Substitutions in a nanobody designed against Hcp

The target was the type VI secretion system tube protein Hcp from a Pyrinomonadaceae bacterium.

Target sequence: MADAFLKIEGGPDGESTDGAHPSWMEILSFSWGVSQQTAGSVSSQGSLSASRADFQNFSFSKLMDKASSVLLQDCASGKHYGKATVQMHRAGETKELYQEYVFTDVMLTNYSIGGSEGGGIPVESATFAYGKVEWKYIPTKVAGGKGTGEVPGSWDLTKNAKS

Starting nanobody (VHH), numbered sequentially along the chain: QVQLQESGGGLVQAGGSLRLTCALSERILSNMRLGWFRQPPGKEREFVASLYVTPDRTHYTDSVKGRFTISRDNAENTLYLQMNSLKTEDTAVYYCAATILDPNSPDTKFKYWGQGTQVTVSS

All structures and binding outcomes here are computed predictions, with no laboratory measurement behind them.

The first trial made R33→A in the nanobody's CDR1. The starting design had no reliable placement on the target, so no contacts could be assigned to the arginine. The variant was predicted to bind more weakly and was dropped. It could not be placed reliably either, which left it unclear whether the loss of charge or of side-chain length mattered.

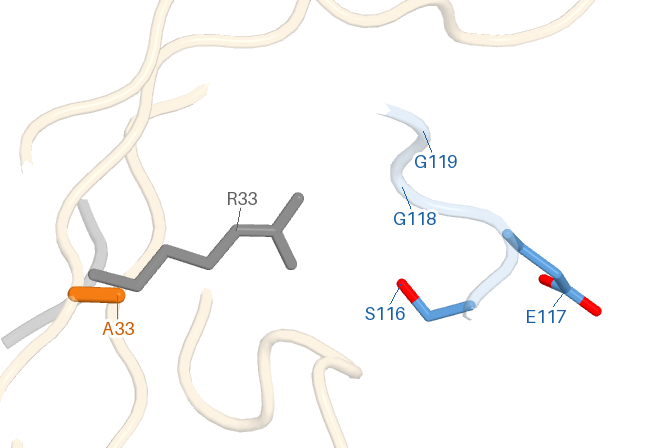
R33→A near target S116, E117, G118 and G119, with the old side chain in gray, the new one in orange and target residues in blue. Only one of the repeated predictions is pictured each time, with dashes for its possible hydrogen bonds; a bond that most other predictions lack is treated as absent in the text.

Trial 2 made K109→Q in CDR3, where the lysine likewise had no identifiable partner. Predicted binding stayed about the same, and the starting sequence remained the best design so far. The binding mode was still uncertain. Glutamine is long and polar but neutral, so the positive charge seemed to matter little in this background.

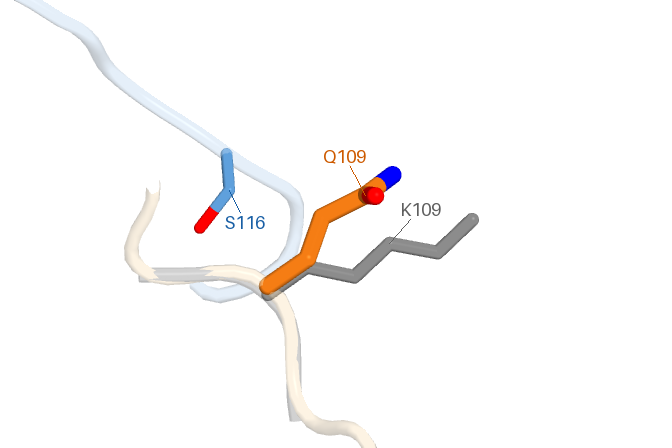
K109→Q beside target S116.

In trial 3, D102→N replaced a CDR3 aspartate, whose contacts were unknown, with its neutral amide counterpart. The variant was predicted to bind about as tightly as the start and was not kept. Removing the negative charge at nearly constant size did nothing evident to settle the nanobody on the target.

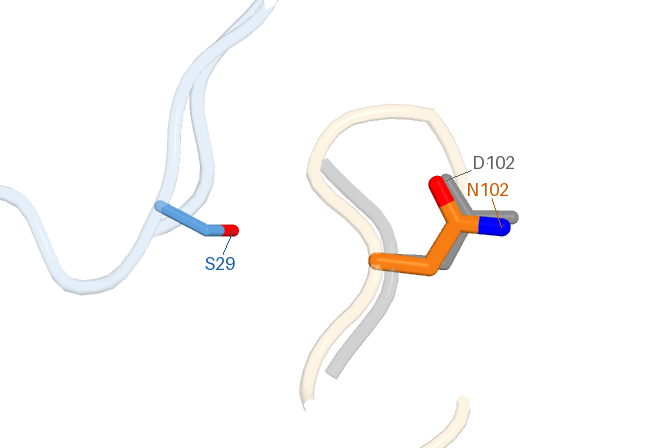
D102→N beside target S29.

Trial 4 tested P103→Y, exchanging a CDR3 proline with no assignable contacts for a large aromatic residue. Weaker binding was predicted, and the proline stayed. The complex remained poorly defined. Proline restricts the backbone, so the substitution may have loosened the loop, although the added bulk could also have contributed.

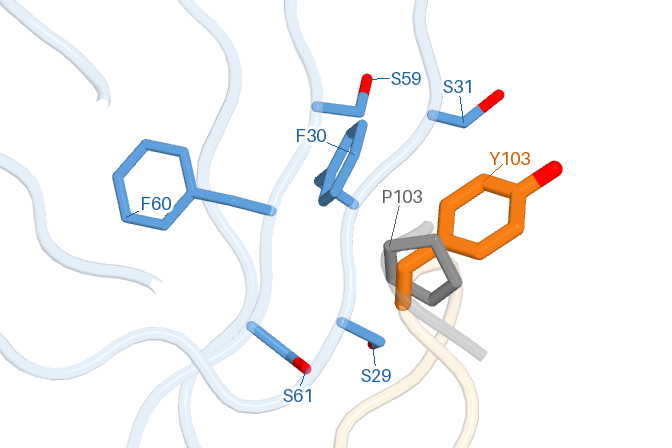
P103→Y with target S29, F30, S31, S59, F60 and S61.

Trial 5 put a short acidic side chain in place of the same unplaced proline, with P103→D. This variant was also predicted to bind more weakly than the start and was set aside. Again no dependable contacts emerged. Aspartate and tyrosine have little in common, which pointed toward the loss of proline as the shared cause.

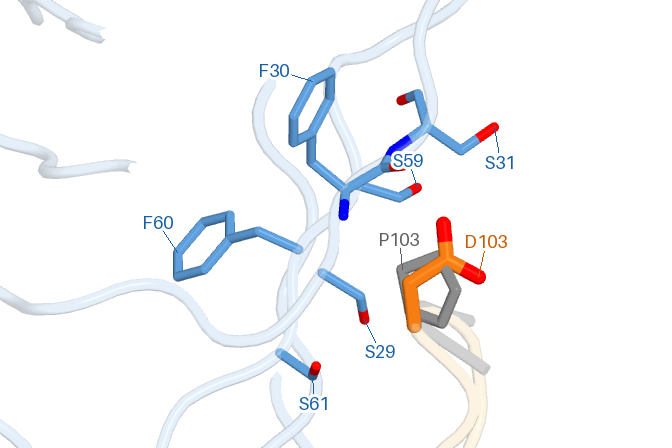
P103→D with target S29, F30, S31, S59, F60 and S61.

In trial 6, P106→R introduced a long, positively charged side chain farther along CDR3, at another proline without established partners. The prediction was for weaker binding, so the starting design was retained. With no trustworthy model of either complex, contacts could not explain the result. Arginine may simply have been a poor chemical match for this position.

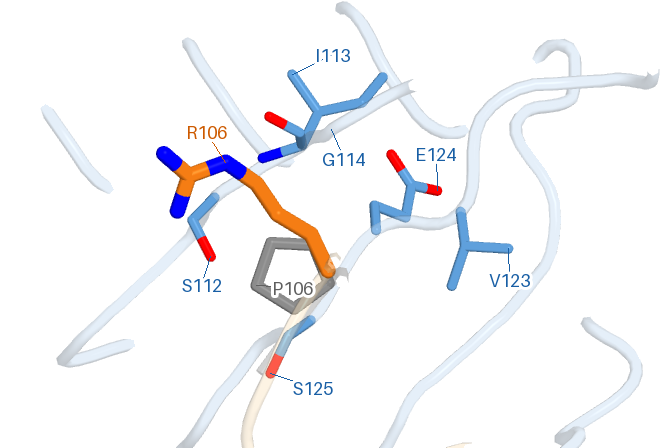
P106→R with target S112, I113, G114, V123, E124 and S125.

Trial 7 returned to P103, its contacts still undefined, with P103→L. The leucine variant was predicted to bind more weakly and was discarded. It gave no reliable complex either. Aromatic, acidic and aliphatic replacements had now all fallen short, suggesting that proline's compact ring or its hold on the backbone mattered more than hydrophobicity alone.

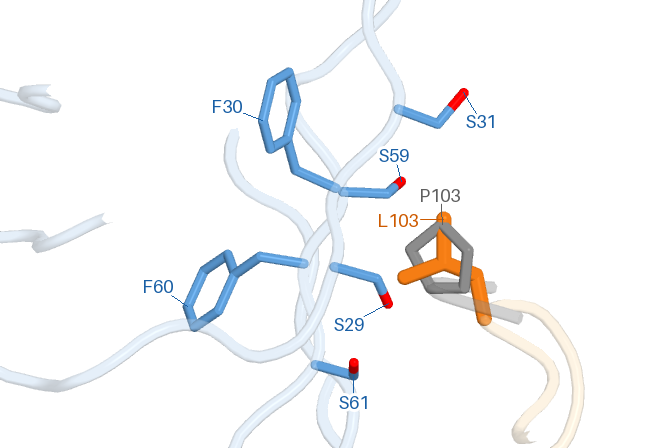
P103→L with target S29, F30, S31, S59, F60 and S61.

Trial 8 made N104→G, removing the side chain of the next CDR3 residue, for which no partner could be named in the starting design. The change was predicted to weaken binding and was not carried forward. The nanobody's placement stayed uncertain. Glycine offers no side-chain hydrogen bonds and makes a loop more flexible, and either could have been the cost.

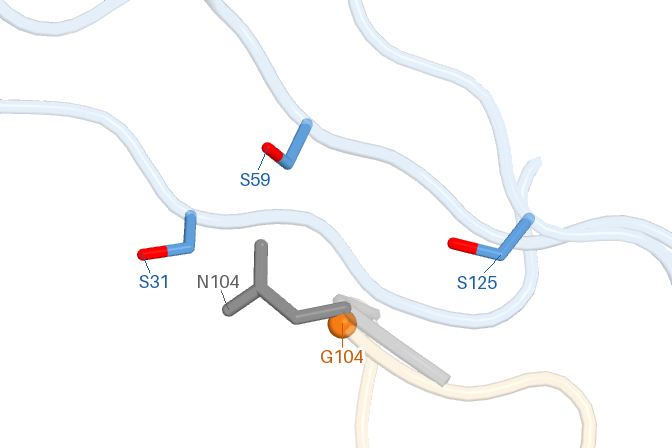
N104→G with target S31, S59 and S125.

Trial 9 moved to CDR2 with D56→Y, replacing an aspartate of undetermined contacts with a neutral aromatic residue. This variant was predicted to bind far more tightly and became the best design so far. The nanobody now had a defined position on the target, yet Y56 itself made no consistent contact with it, so direct interactions did not explain the gain. The substitution may have changed the shape that CDR2 preferred, or removed a charge that was unfavorable near an acidic part of the target.

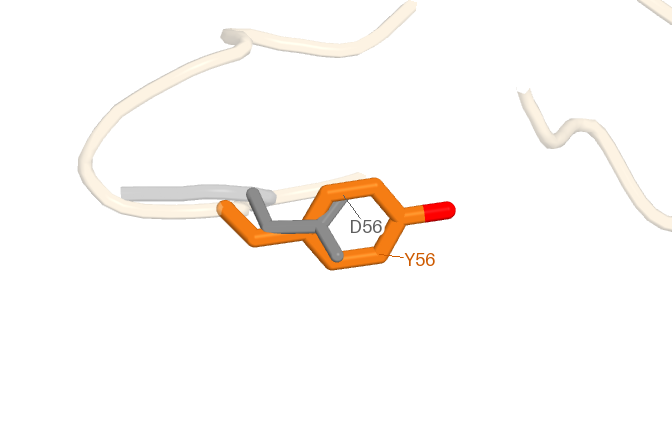
D56→Y, with no target residue close enough to be drawn.

Trial 10, built on the Y56 design, made L101→E in CDR3. The leucine had rested against target L28. Predicted binding became much weaker, and the substitution was dropped. The nanobody no longer had a well-defined place on the target. Two leucines make a good hydrophobic pair, whereas a glutamate there would probably have to shed water with no compensating partner for its charge.

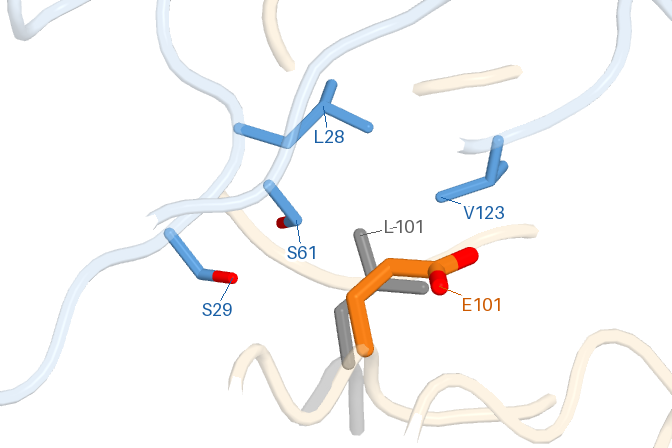
L101→E with target L28, S29, S61 and V123.

In trial 11, T108→L altered a CDR3 threonine that lay against target V123. The variant was predicted to bind far more weakly, leaving the best design so far unchanged. No dependable model of the complex remained. Leucine might seem a natural partner for valine, but it is longer than threonine and lacks both its hydroxyl and its branch next to the backbone. The site may have needed the smaller shape.

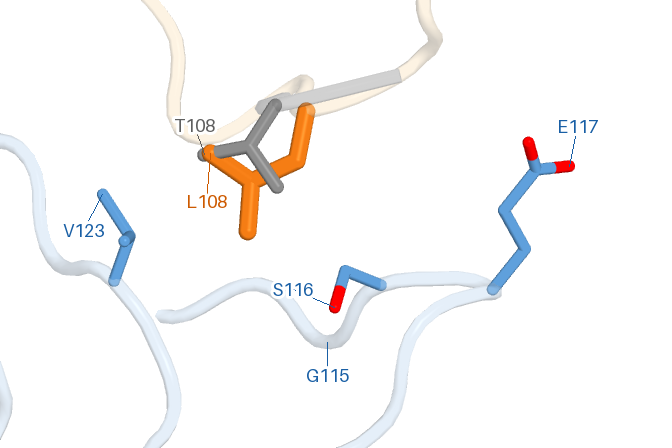
T108→L with target G115, S116, E117 and V123.

Trial 12 made P106→W. In the best design so far, this CDR3 proline touched target S112, I113, G114 and E124. Much tighter binding was predicted, and W106 was carried forward alongside Y56. The tryptophan kept the contacts with S112, I113 and G114 and reached G115 and V123 in place of E124, while nanobody Y52 lost its contact with V123. Glycines leave the target backbone exposed, and a broad, flat indole ring could plausibly lie across them while covering part of the valine. Arginine at this position had been predicted to weaken the starting design, so aromatic character probably counted for more than size, although the two backgrounds differed.

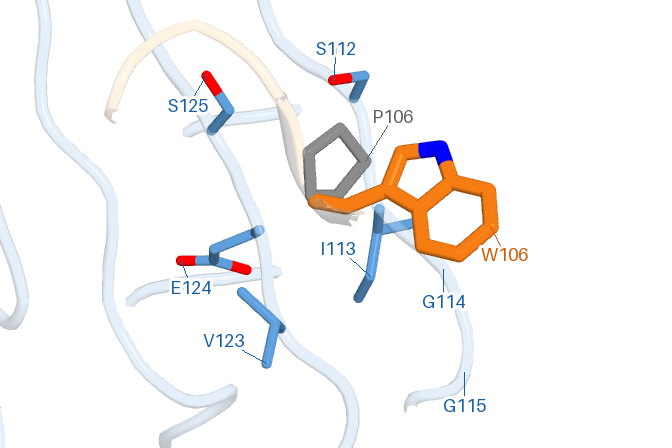
P106→W with target S112, I113, G114, G115, V123, E124 and S125.

Trial 13 tested R57→L in CDR2, where the arginine formed a salt bridge with target E26 and leaned on target L63. The leucine variant was predicted to bind much more weakly and was not kept. L57 still touched L63, but the salt bridge was gone. Nanobody P55 also lost its contact with E26, H59 its hydrogen bond to the backbone of target G118, and F110 its backbone hydrogen bond to target E117. A new hydrogen bond from nanobody T108 to target S116 evidently did not compensate. The charge pair may have helped to hold the wider interface in register.

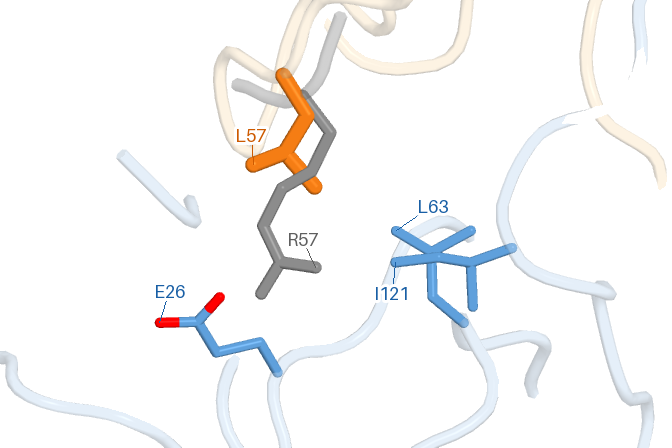
R57→L with target E26, L63 and I121.

In trial 14, L101→F placed an aromatic ring at the CDR3 position that packed against target L28. Far weaker binding was predicted, so leucine was retained. The variant could not be placed on the target with any certainty. Together with the glutamate result, this suggested that the site needed a particular shape as well as a nonpolar surface, and that a rigid, wider ring fitted poorly.

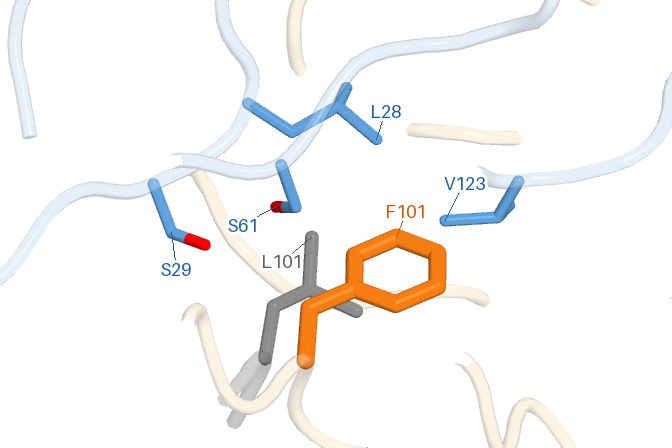
L101→F with target L28, S29, S61 and V123.

Trial 15 made N104→F, replacing the CDR3 asparagine that hydrogen-bonded to target S59. The substitution was predicted to weaken binding greatly and was discarded. The defined binding mode disappeared. Phenylalanine cannot make that hydrogen bond and may have crowded the site. Glycine, tried earlier, also lacked the amide, so both results were consistent with a need for a small polar side chain.

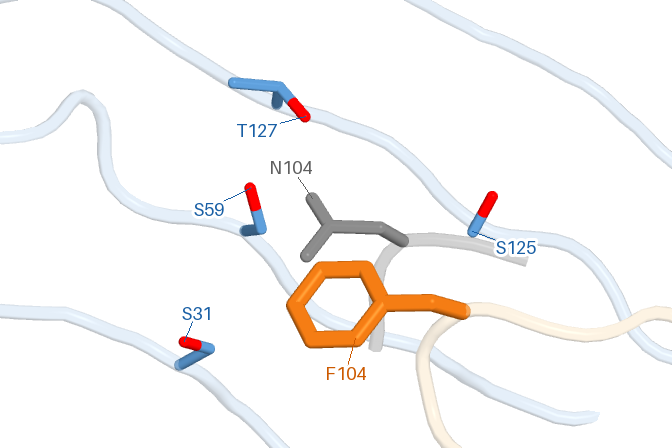
N104→F with target S31, S59, S125 and T127.

Trial 16 kept a positive charge in CDR1 with R33→K. The arginine had donated a hydrogen bond to the backbone of target E117. With lysine, the nanobody was predicted to bind more weakly, and R33 stayed. K33 bonded to target S116 instead, and the hydrogen bonds from nanobody H59 to target G118 and from nanobody F110 to target E117 were lost. Since alanine had also fared worse, arginine's reach and flat guanidinium group probably helped to position this glycine-rich target loop in a way that charge alone could not.

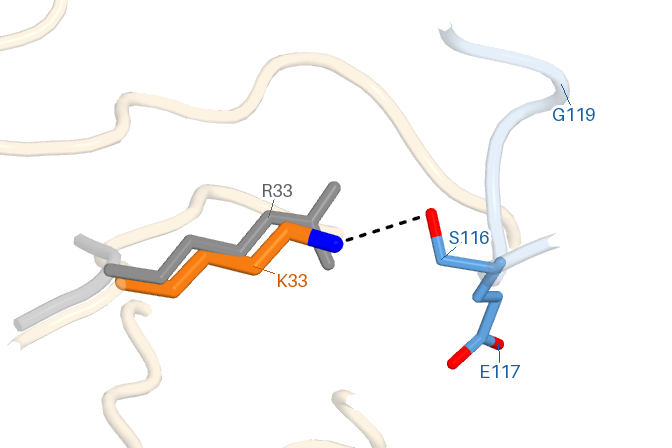
R33→K with target S116, E117 and G119.

Trial 17 made T54→F in CDR2, where the threonine touched only target D3. The variant was predicted to bind more tightly, and the substitution was kept. F54 retained the contact with D3 and extended to target F5 and E26. Nanobody S30 gained a hydrogen bond to D3, while nanobody P55 lost its contact with target L28. The larger ring likely helped by covering more surface and meeting an aromatic partner in F5.

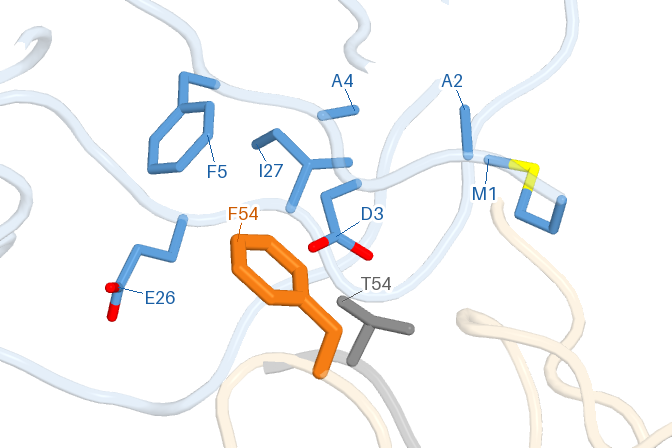
T54→F with target M1, A2, D3, A4, F5, E26 and I27.

The best design overall carried T54→F, D56→Y and P106→W. It was predicted to bind far more tightly than the start, with a well-defined modelled interface.

Final nanobody sequence: QVQLQESGGGLVQAGGSLRLTCALSERILSNMRLGWFRQPPGKEREFVASLYVFPYRTHYTDSVKGRFTISRDNAENTLYLQMNSLKTEDTAVYYCAATILDPNSWDTKFKYWGQGTQVTVSS

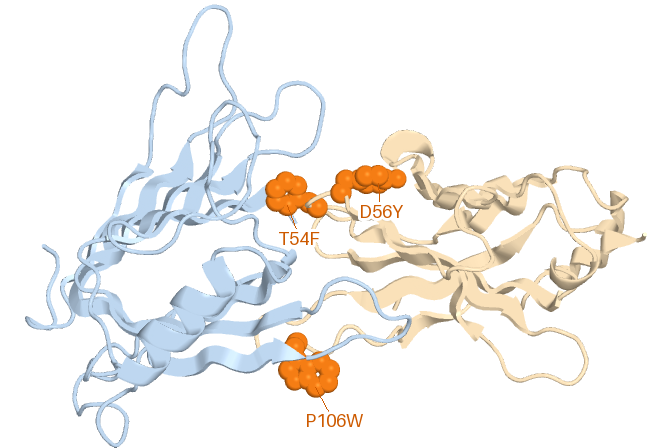
The whole final complex, with the target in pale blue, the nanobody in pale orange and the side chains that differ from the start as orange spheres.

Against this target, the predictions favored a binder that covered the exposed strands with closely fitted side chains and held their edges with polar contacts. Aromatic residues suited two places on the interface: nanobody W106 over target S112 to G115 and V123, and nanobody F54 against target D3, F5 and E26. Tyrosine was also strongly preferred to aspartate at nanobody position 56, apparently for an indirect reason.

The rest of CDR3 favored compact residues. These were L101 against target L28, T108 against target V123, N104 bonded to target S59, and P103 lying on target S29 to S31, S59 and F60. Arginine was preferred at nanobody position 57, paired with target E26, and at position 33, bonded to the backbone of target E117. Other nanobody residues contributed contacts but were never varied: S30 and N31 at the target's N terminus, Y52 on target L28 and L63, and F37, F47, H59 and F110 along the target loop from E117 to G120.

The predictions argued against a negative charge or a phenyl ring at nanobody position 101, extra bulk at 104 or 108, arginine at 106, and replacing P103, N104, R33 or R57, even with lysine in the case of R33. Neutralizing D102 or K109 brought no predicted benefit, although both were tested only in the poorly placed starting design.